Researcher: How does a binder grip a helix whose hydrophobic patch is bordered by acidic side chains? That is the problem posed by this HicB-like antitoxin domain-containing protein from the Terrabacteria group.

Target: MRYTVVIEKGETSYGAYVPDLPGCIAVGETLEEVKTLIAEAIEFHLEAILEDGLPIPQPTSIAHEVEVLN

Starting minibinder: QNVRIIDGNQPPLYIGSYIFFAMRAALSGSPQKLIFVTDDATVEVEIEKENGELKVKMEYEIKRDTESARRLVETVEKTLRRGERFFRRKQ

The predicted pose of the binder on its target:
């Protein structure tokens, strides 16, 4: 099972969020760090959902890129 | 001291995210204090690293004994227990 992650590059850090898991976020100083942190955050949140007896949100979001010409 | 005042009316997943991030920061040596506030209750959480493991302290004040107040306290407590287990397993 794969969740789409959106990574936002800032001036001093990277932020990540998961469209299909609202509130599942991470912040890291590097791209590799934020990738690690959001993967841990996803695991933590899915375990909490399961322990509460709730259905796992299905990964329905897809990332699409559009080239914009200058 | 890093203190965050947070709207406690958020869904449990958002409360979980604040706690997860605070636990990561505490394990990196940055003690955290989170204060979840609603009209009905205030829940205060202190998170730090002691002897290489998370040390968590929770205090709360019930302003009005409502289902909302009880749910906030329960959600925070359950999330703290989950986080302690989660990070212990990852070390």
């Amino acid at each position: 099972m794969r969740y789409t992650v959106v990574i936002e590059k800032g001036e001093t850090s990277y932020g990540a969020y998961v469209p299909d898991l609202p509130g599942c976020i991470a912040v890291g100083e590097t791209l590799e760090e934020v990738k690690t942190l959001i993967a841990e955050a996803i695991e933590f949140h899915l375990e909490a959902i399961l322990e509460d007896g709730l259905p796992i949100p299905q990964p329905t979001s897809i990332a699409h890129e559009v080239e914009v010409l200058n | 001291q890093n203190v965050r005042i947070i709207d406690g009316n958020q869904p449990p997943l958002y409360i979980g995210s604040y706690i997860f991030f605070a636990m990561r920061a505490a394990l990196s040596g940055s003690p955290q204090k989170l204060i979840f506030v609603t009209d009905d209750a205030t829940v205060e959480v202190e998170i730090e690293k002691e002897n290489g493991e998370l040390k968590v302290k929770m205090e709360y004040e019930i302003k009005r004994d409502t289902e909302s107040a009880r749910r906030l306290v329960e959600t925070v407590e359950k999330t703290l227990r989950r986080g302690e287990r989660f990070f212990r397993r990852k070390q």

Modeller: Every structure and effect on binding here is computed, not measured. Each candidate builds on the best design so far, the reference, and is compared with it.

Researcher: Take R24V/F86V. Binder Arg24, in helix 1, meets target Leu37 and Glu40; Phe86, in helix 2, lies against target Glu40, Glu43, Phe44 and Glu47.

Modeller: Predicted binding is far weaker, with no reliable placement. Valines probably cannot replace the lost salt bridge and broad aromatic contact.

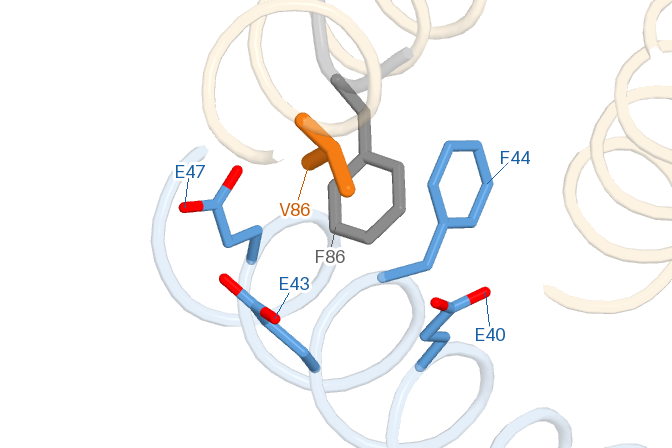
F86V beside target Glu40, Glu43, Phe44 and Glu47, with the old side chain gray, the new orange and the target blue. Only one of the repeated predictions is pictured each time, with dashes for its possible hydrogen bonds; the discussion ignores those that don't recur across predictions.

Researcher: And F20L/R85D/F86V/R89L? Besides Phe86, this changes binder Phe20, touching target Glu40, Ala41 and Phe44, and arginines paired with target Glu51 and Glu47.

Modeller: It underperforms badly in silico and docks uncertainly. Removing positive charge while adding negative charge plausibly hurts beside glutamates.

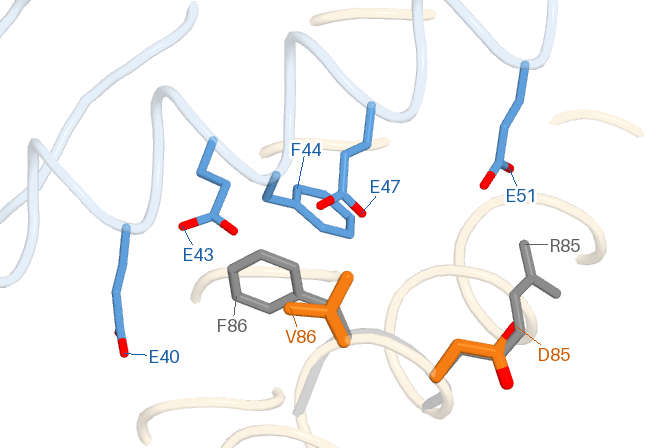
F86V/R85D overlaid on the earlier pose, near target Phe44 and Glu51.

Researcher: What about F20R/R82I/G83I/K90N? Binder Phe20, Arg82 and, marginally, Gly83 touch target Phe44. Arg82 also pairs with target Glu51 and Asp52, and Lys90 with target Glu43.

Modeller: By the model, binding is much less likely. No dependable complex emerges, perhaps because charge enters the hydrophobic patch while salt bridges disappear.

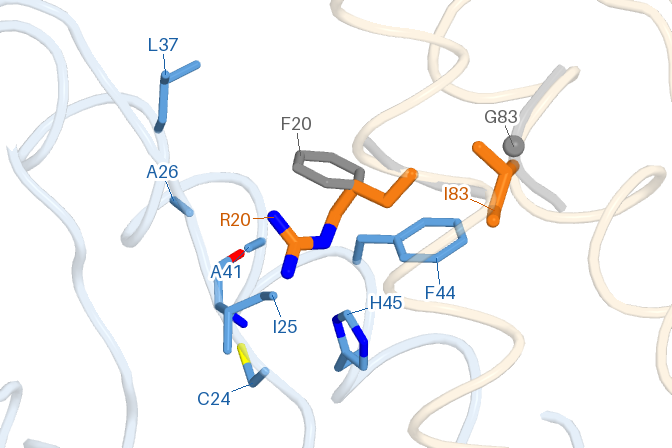
F20R/G83I on the earlier pose, near target Ala41 and Phe44.

Researcher: In F21Y/S28A, binder Phe21 grazes target Val27, and Ser28 has no lasting contact.

Modeller: Predicted binding is stronger, making this the reference. Tyr21 rests against target Ile25 and hydrogen-bonds to its backbone, while binder Leu13 gains target Ile49. The added hydroxyl may help, though neither replacement is tested alone.

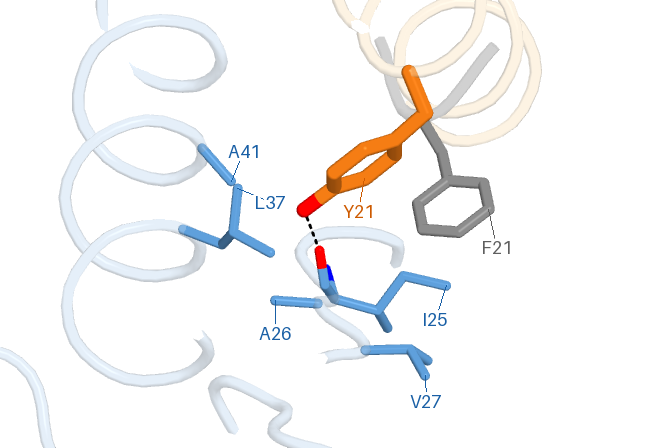
F21Y beside target Ile25, Ala26 and Val27.

Researcher: Consider G16N/A25K/V56I/T75E. Of these binder residues, only Gly16 reaches the target, brushing its Phe44.

Modeller: That is inferior by the score. Asn16 contacts target Phe44, but Glu75 approaches target Asp52, which loses its salt bridge to binder Arg82. Charge repulsion is a plausible cause.

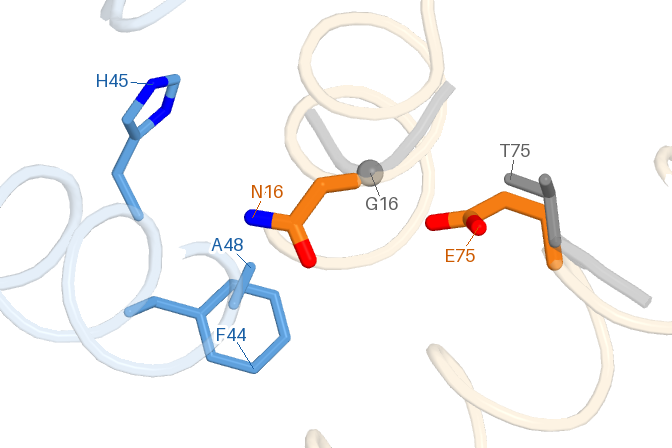
G16N/T75E with target Phe44, His45 and Ala48.

Researcher: How about Y14W? Binder Tyr14 leans on the target's loop at Pro22 and Gly23.

Modeller: Predicted binding is about unchanged, so tyrosine stays. Trp14 touches target Gly23 and Ile25, apparently an even trade.

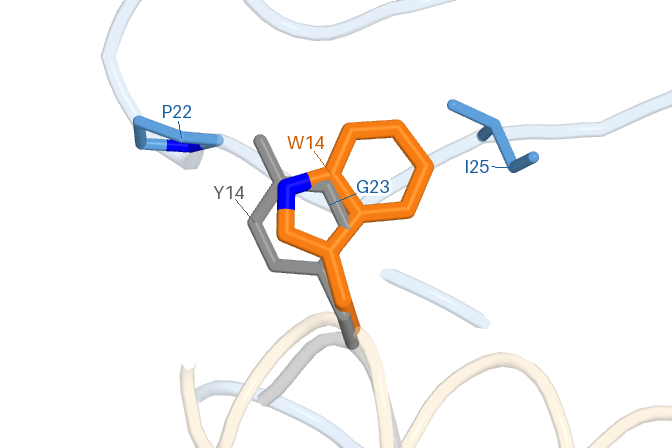
Y14W beside target Pro22, Gly23 and Ile25.

Researcher: And Y14W/G16L/Y21I/F86I? Binder Tyr14 and Tyr21 meet the target's loop and strand; Gly16 and Phe86 face its Phe44.

Modeller: It is far inferior by the score, without a settled pose. Losing the Phe86 ring may matter, but the effects are entangled.

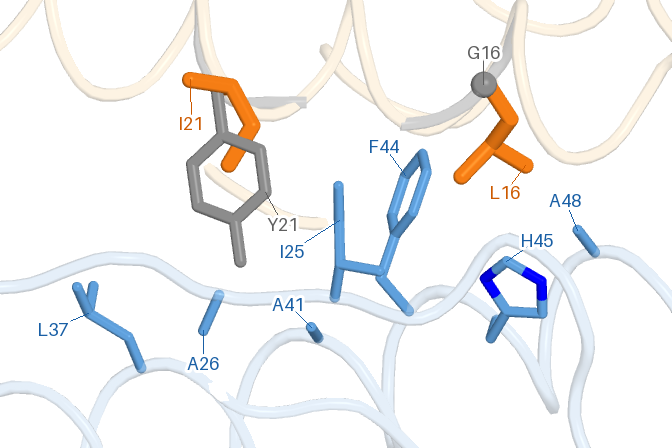
Y21I/G16L on the earlier pose, near target Ile25 and Phe44.

Researcher: In Y18D/Y21F/Y60F/T66S, only binder Tyr21 has a steady partner, target Ile25.

Modeller: It performs similarly in silico, and the reference stands. Phe21 contacts target Ile25, Ala26 and Ala41, suggesting the tyrosine's hydrogen bond is dispensable.

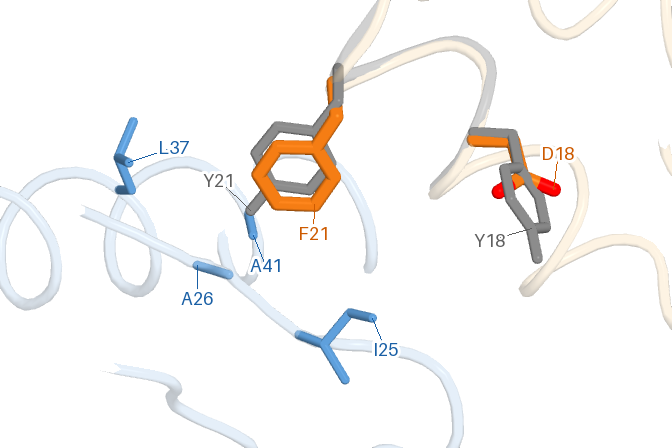
Y21F/Y18D with target Ile25, Ala26 and Ala41.

Researcher: What does L13P do? Binder Leu13 sits against target His45 and Ile49.

Modeller: It outperforms the reference in silico and takes its place. Pro13 only skims target Pro22, Gly23 and His45, so contacts don't explain the gain. Proline's rigid backbone may suit this early part of helix 1.

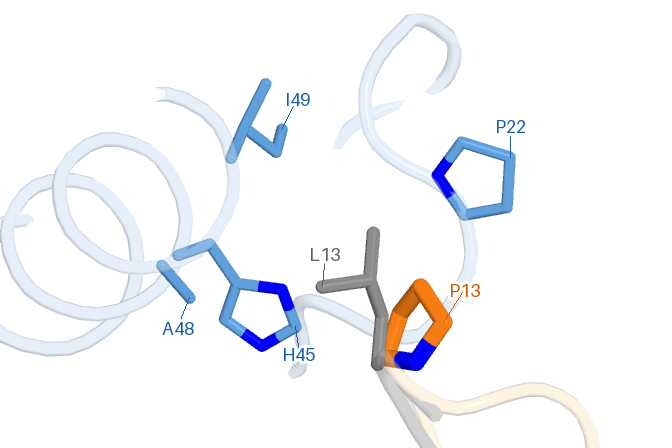
L13P near target Pro22, His45 and Ile49.

Researcher: Then Y14N/G16K/F20Y/R82W? Binder Tyr14 faces the target's loop, the others surround its Phe44, and Arg82 also bridges to its Glu51 and Asp52.

Modeller: Predicted binding is much weaker, and the docking is unresolved. Lost salt bridges or crowding around target Phe44 could be responsible.

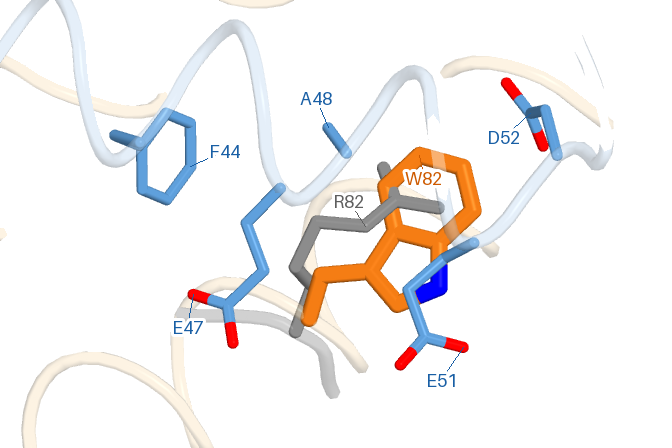
R82W beside target Phe44, Glu51 and Asp52.

Researcher: Take F20Y/R24M/F86L/K90T. The binder's phenylalanines flank target Phe44, while Arg24 and Lys90 pair with target Glu40 and Glu43.

Modeller: This is far less likely to bind, by the model, which finds no convincing arrangement. Leaving those glutamates without their positive partners probably contributes.

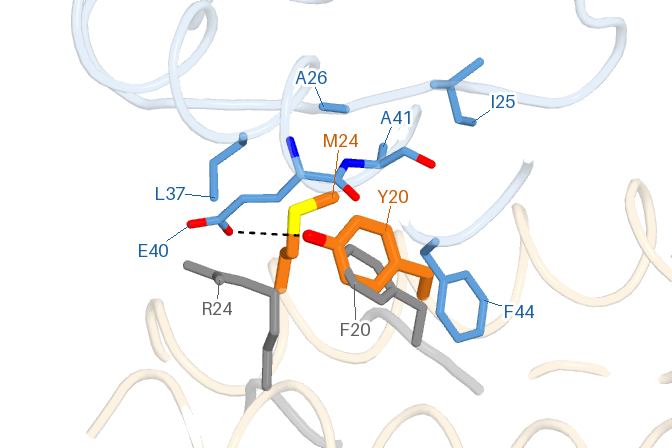
F20Y/R24M near target Leu37, Glu40 and Phe44.

Researcher: And G16L/F20L/T66S/K90R? Binder Gly16 grazes target Phe44, Phe20 covers target Glu40, Ala41 and Phe44, and Lys90 pairs with target Glu43. Thr66, in a binder loop, has no regular partner.

Modeller: It is superior by the score and becomes the reference. Leu16 meets target Phe44 and His45, Leu20 keeps target Ala41 and Phe44, and Arg90 bridges target Glu43 and Glu47. Binder Ser17 gains hydrogen bonds to the target backbone at Gly23 and Ile25, while binder Tyr21 lets go. Redistributing hydrophobic bulk may seat helix 1 better, though no single replacement can take the credit.

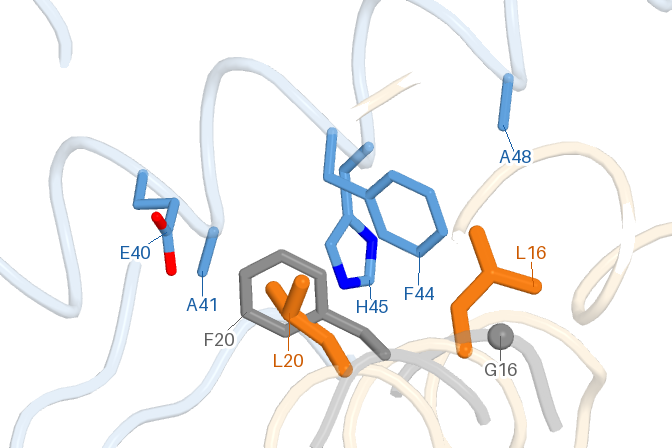
F20L/G16L beside target Ala41, Phe44 and His45.

Researcher: What of L16N, changing the binder leucine against target Phe44 and His45?

Modeller: Predicted binding weakens sharply. Asn16 retains only target Phe44. Leucine and asparagine are similar in size, so this spot seems to prefer a nonpolar side chain.

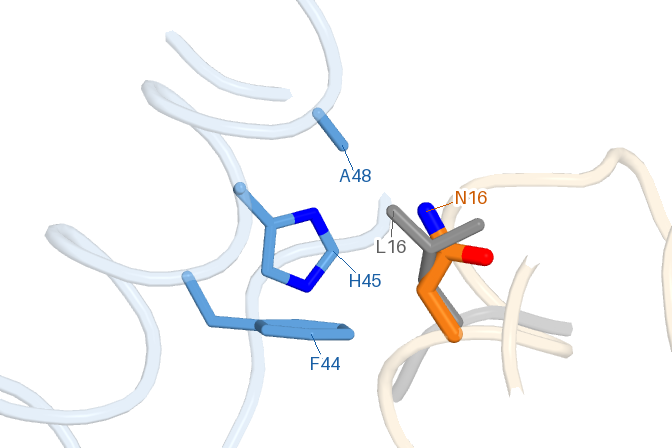
L16N beside target Phe44, His45 and Ala48.

Researcher: In S17V/F87Y, binder Ser17 hydrogen-bonds to target Gly23, Ile25 and His45, and Phe87 touches target Glu40.

Modeller: The candidate underperforms in silico. Tyr87 adds a hydrogen bond to target Glu40, but Val17 merely rests against target Ile25. Losing serine's hydroxyl likely outweighs the addition.

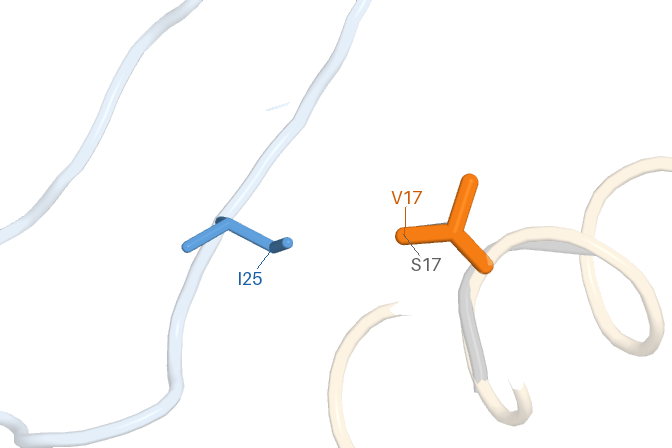
S17V beside target Ile25, with the old binder overlaid on the new pose.

Researcher: How does R82W/R90Y fare? In helix 2, binder Arg82 lies along target Phe44 and Ala48 and pairs with target Glu51 and Asp52, while Arg90 pairs with target Glu43 and Glu47.

Modeller: Predicted binding is far weaker, and the binder finds no definite seat. Neutral aromatic rings cannot form those salt bridges, which probably costs helix 2 its hold on the acidic border.

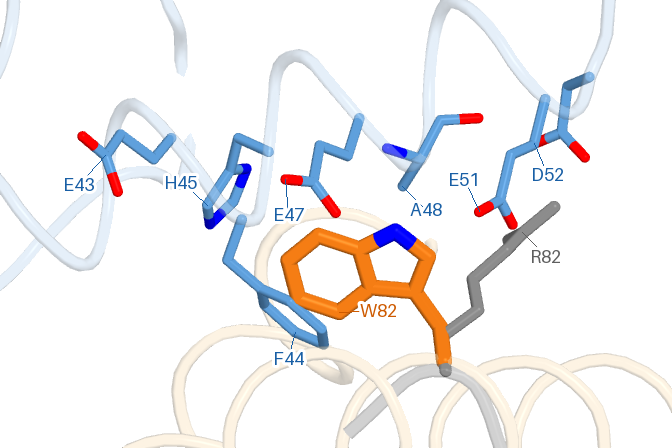
R82W overlaid on the earlier pose, near target Phe44, Ala48, Glu51 and Asp52.

Researcher: And S17L alone, at the binder serine that hydrogen-bonds to target Gly23, Ile25 and His45?

Modeller: By the score, it is far inferior. Leu17 touches target Ile25 without those bonds. Binder Tyr21 recovers its own bond to target Ile25 and reaches target Ala26 and Leu37, yet that does not compensate. The target's exposed backbone seems to need a small polar partner here.

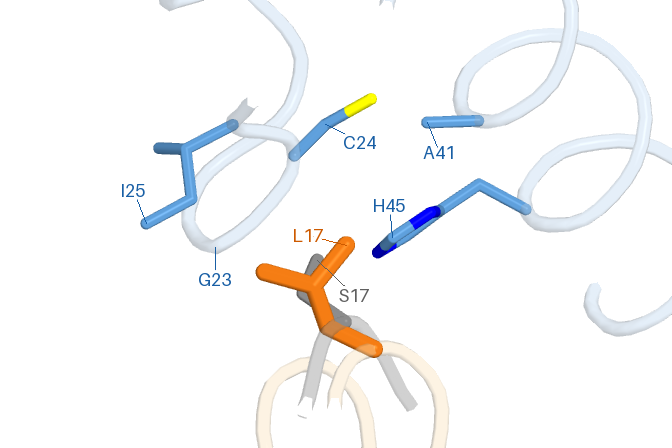
S17L beside target Gly23, Ile25 and His45.

Researcher: P13L/L20F restores two starting residues in helix 1. Binder Pro13 now rests on target Gly23, and Leu20 on target Ala41 and Phe44.

Modeller: It underperforms by a wide margin in silico. Leu13 regains target His45 and Ile49, and Phe20 adds target Glu40, but binder Ser17 loses its hold on target Ile25. The larger side chains may shift the helix enough to pull the serine away, though their shares cannot be separated.

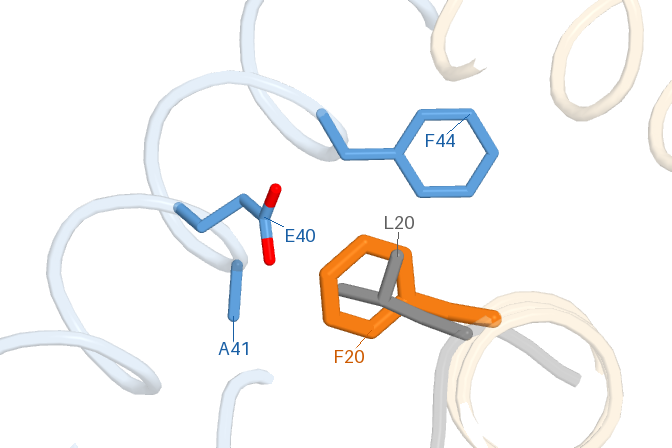
L20F beside target Glu40, Ala41 and Phe44.

Researcher: What about R90F by itself? Binder Arg90 forms salt bridges with target Glu43 and Glu47.

Modeller: The candidate is much less likely to bind, by the model, and its position on the target is uncertain. Since nothing else changes, position 90 itself matters, presumably because a nonpolar ring offers those glutamates no opposite charge.

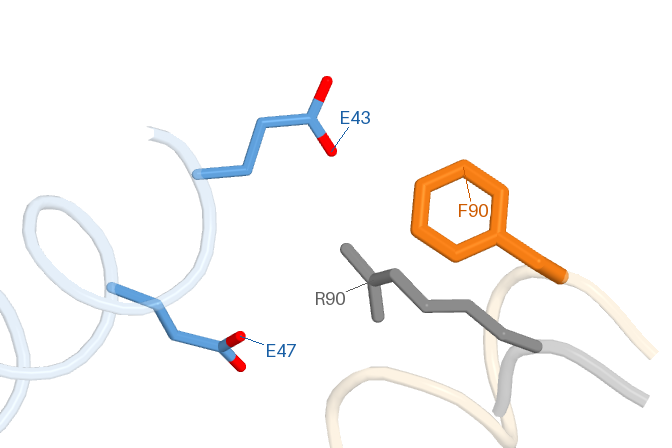
R90F beside target Glu43 and Glu47.

Researcher: Consider S17N/F86N. Binder Ser17 bonds to target Gly23, Ile25 and His45, and Phe86 spans target Glu40, Glu43, Phe44 and Glu47.

Modeller: Predicted binding is much weaker, with no trustworthy complex. Asparagine is polar but may be too large for serine's place, and at 86 it probably cannot cover the surface that the ring does. Either could be responsible.

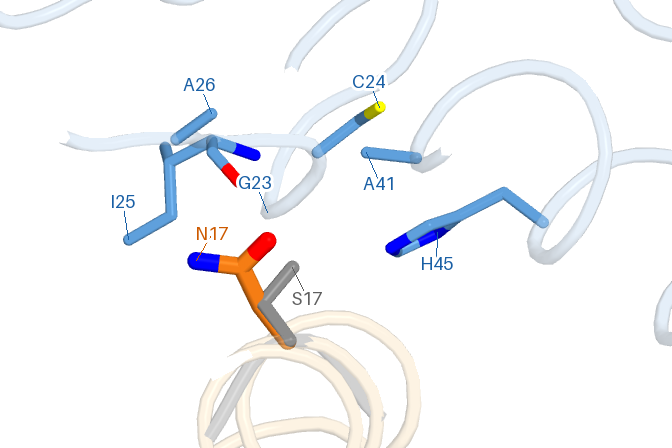
S17N on the earlier pose, near target Gly23, Ile25 and His45.

Researcher: Which design comes out best overall?

Modeller: The one that accumulates F21Y/S28A, L13P and G16L/F20L/T66S/K90R. Its predicted binding is far stronger than the starting design's, and its interface is modelled with confidence.

Final minibinder: QNVRIIDGNQPPPYILSYILYAMRAALAGSPQKLIFVTDDATVEVEIEKENGELKVKMEYEIKRDSESARRLVETVEKTLRRGERFFRRRQ

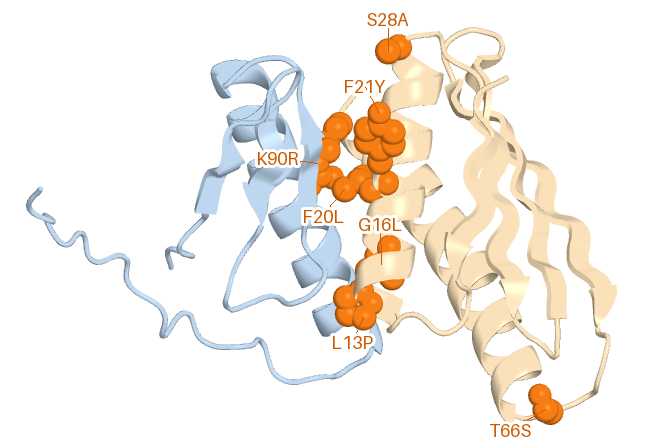
The whole final complex, with the target pale blue, the binder pale orange and the side chains that differ from the start as orange spheres.

Researcher: So what does this target want from a binder?

Modeller: On helix 1, the predictions favor nonpolar side chains around target Phe44: leucine at 16, and leucine at 20, although that one is never changed alone. Between them they favor serine at 17, small enough to hydrogen-bond with the target backbone at Gly23 and Ile25, and they prefer proline to leucine at 13. Binder positions 14 and 21 seem to tolerate another aromatic residue.

On helix 2, they favor keeping Phe86 against target Phe44. Every candidate without it fares far worse, though always with other replacements present. Around that core they favor positive charge: binder Arg82 for target Glu51 and Asp52, Arg90 for target Glu43 and Glu47, and, from helix 1, Arg24 for target Glu40. Binder Lys78, Arg85 and Arg89 add further salt bridges, but only Arg90 is tested by itself.

The predictions disfavor trading those charges for neutral side chains, bringing acidic residues near the acidic border, putting a polar residue at 16, or putting a hydrophobic one at 17.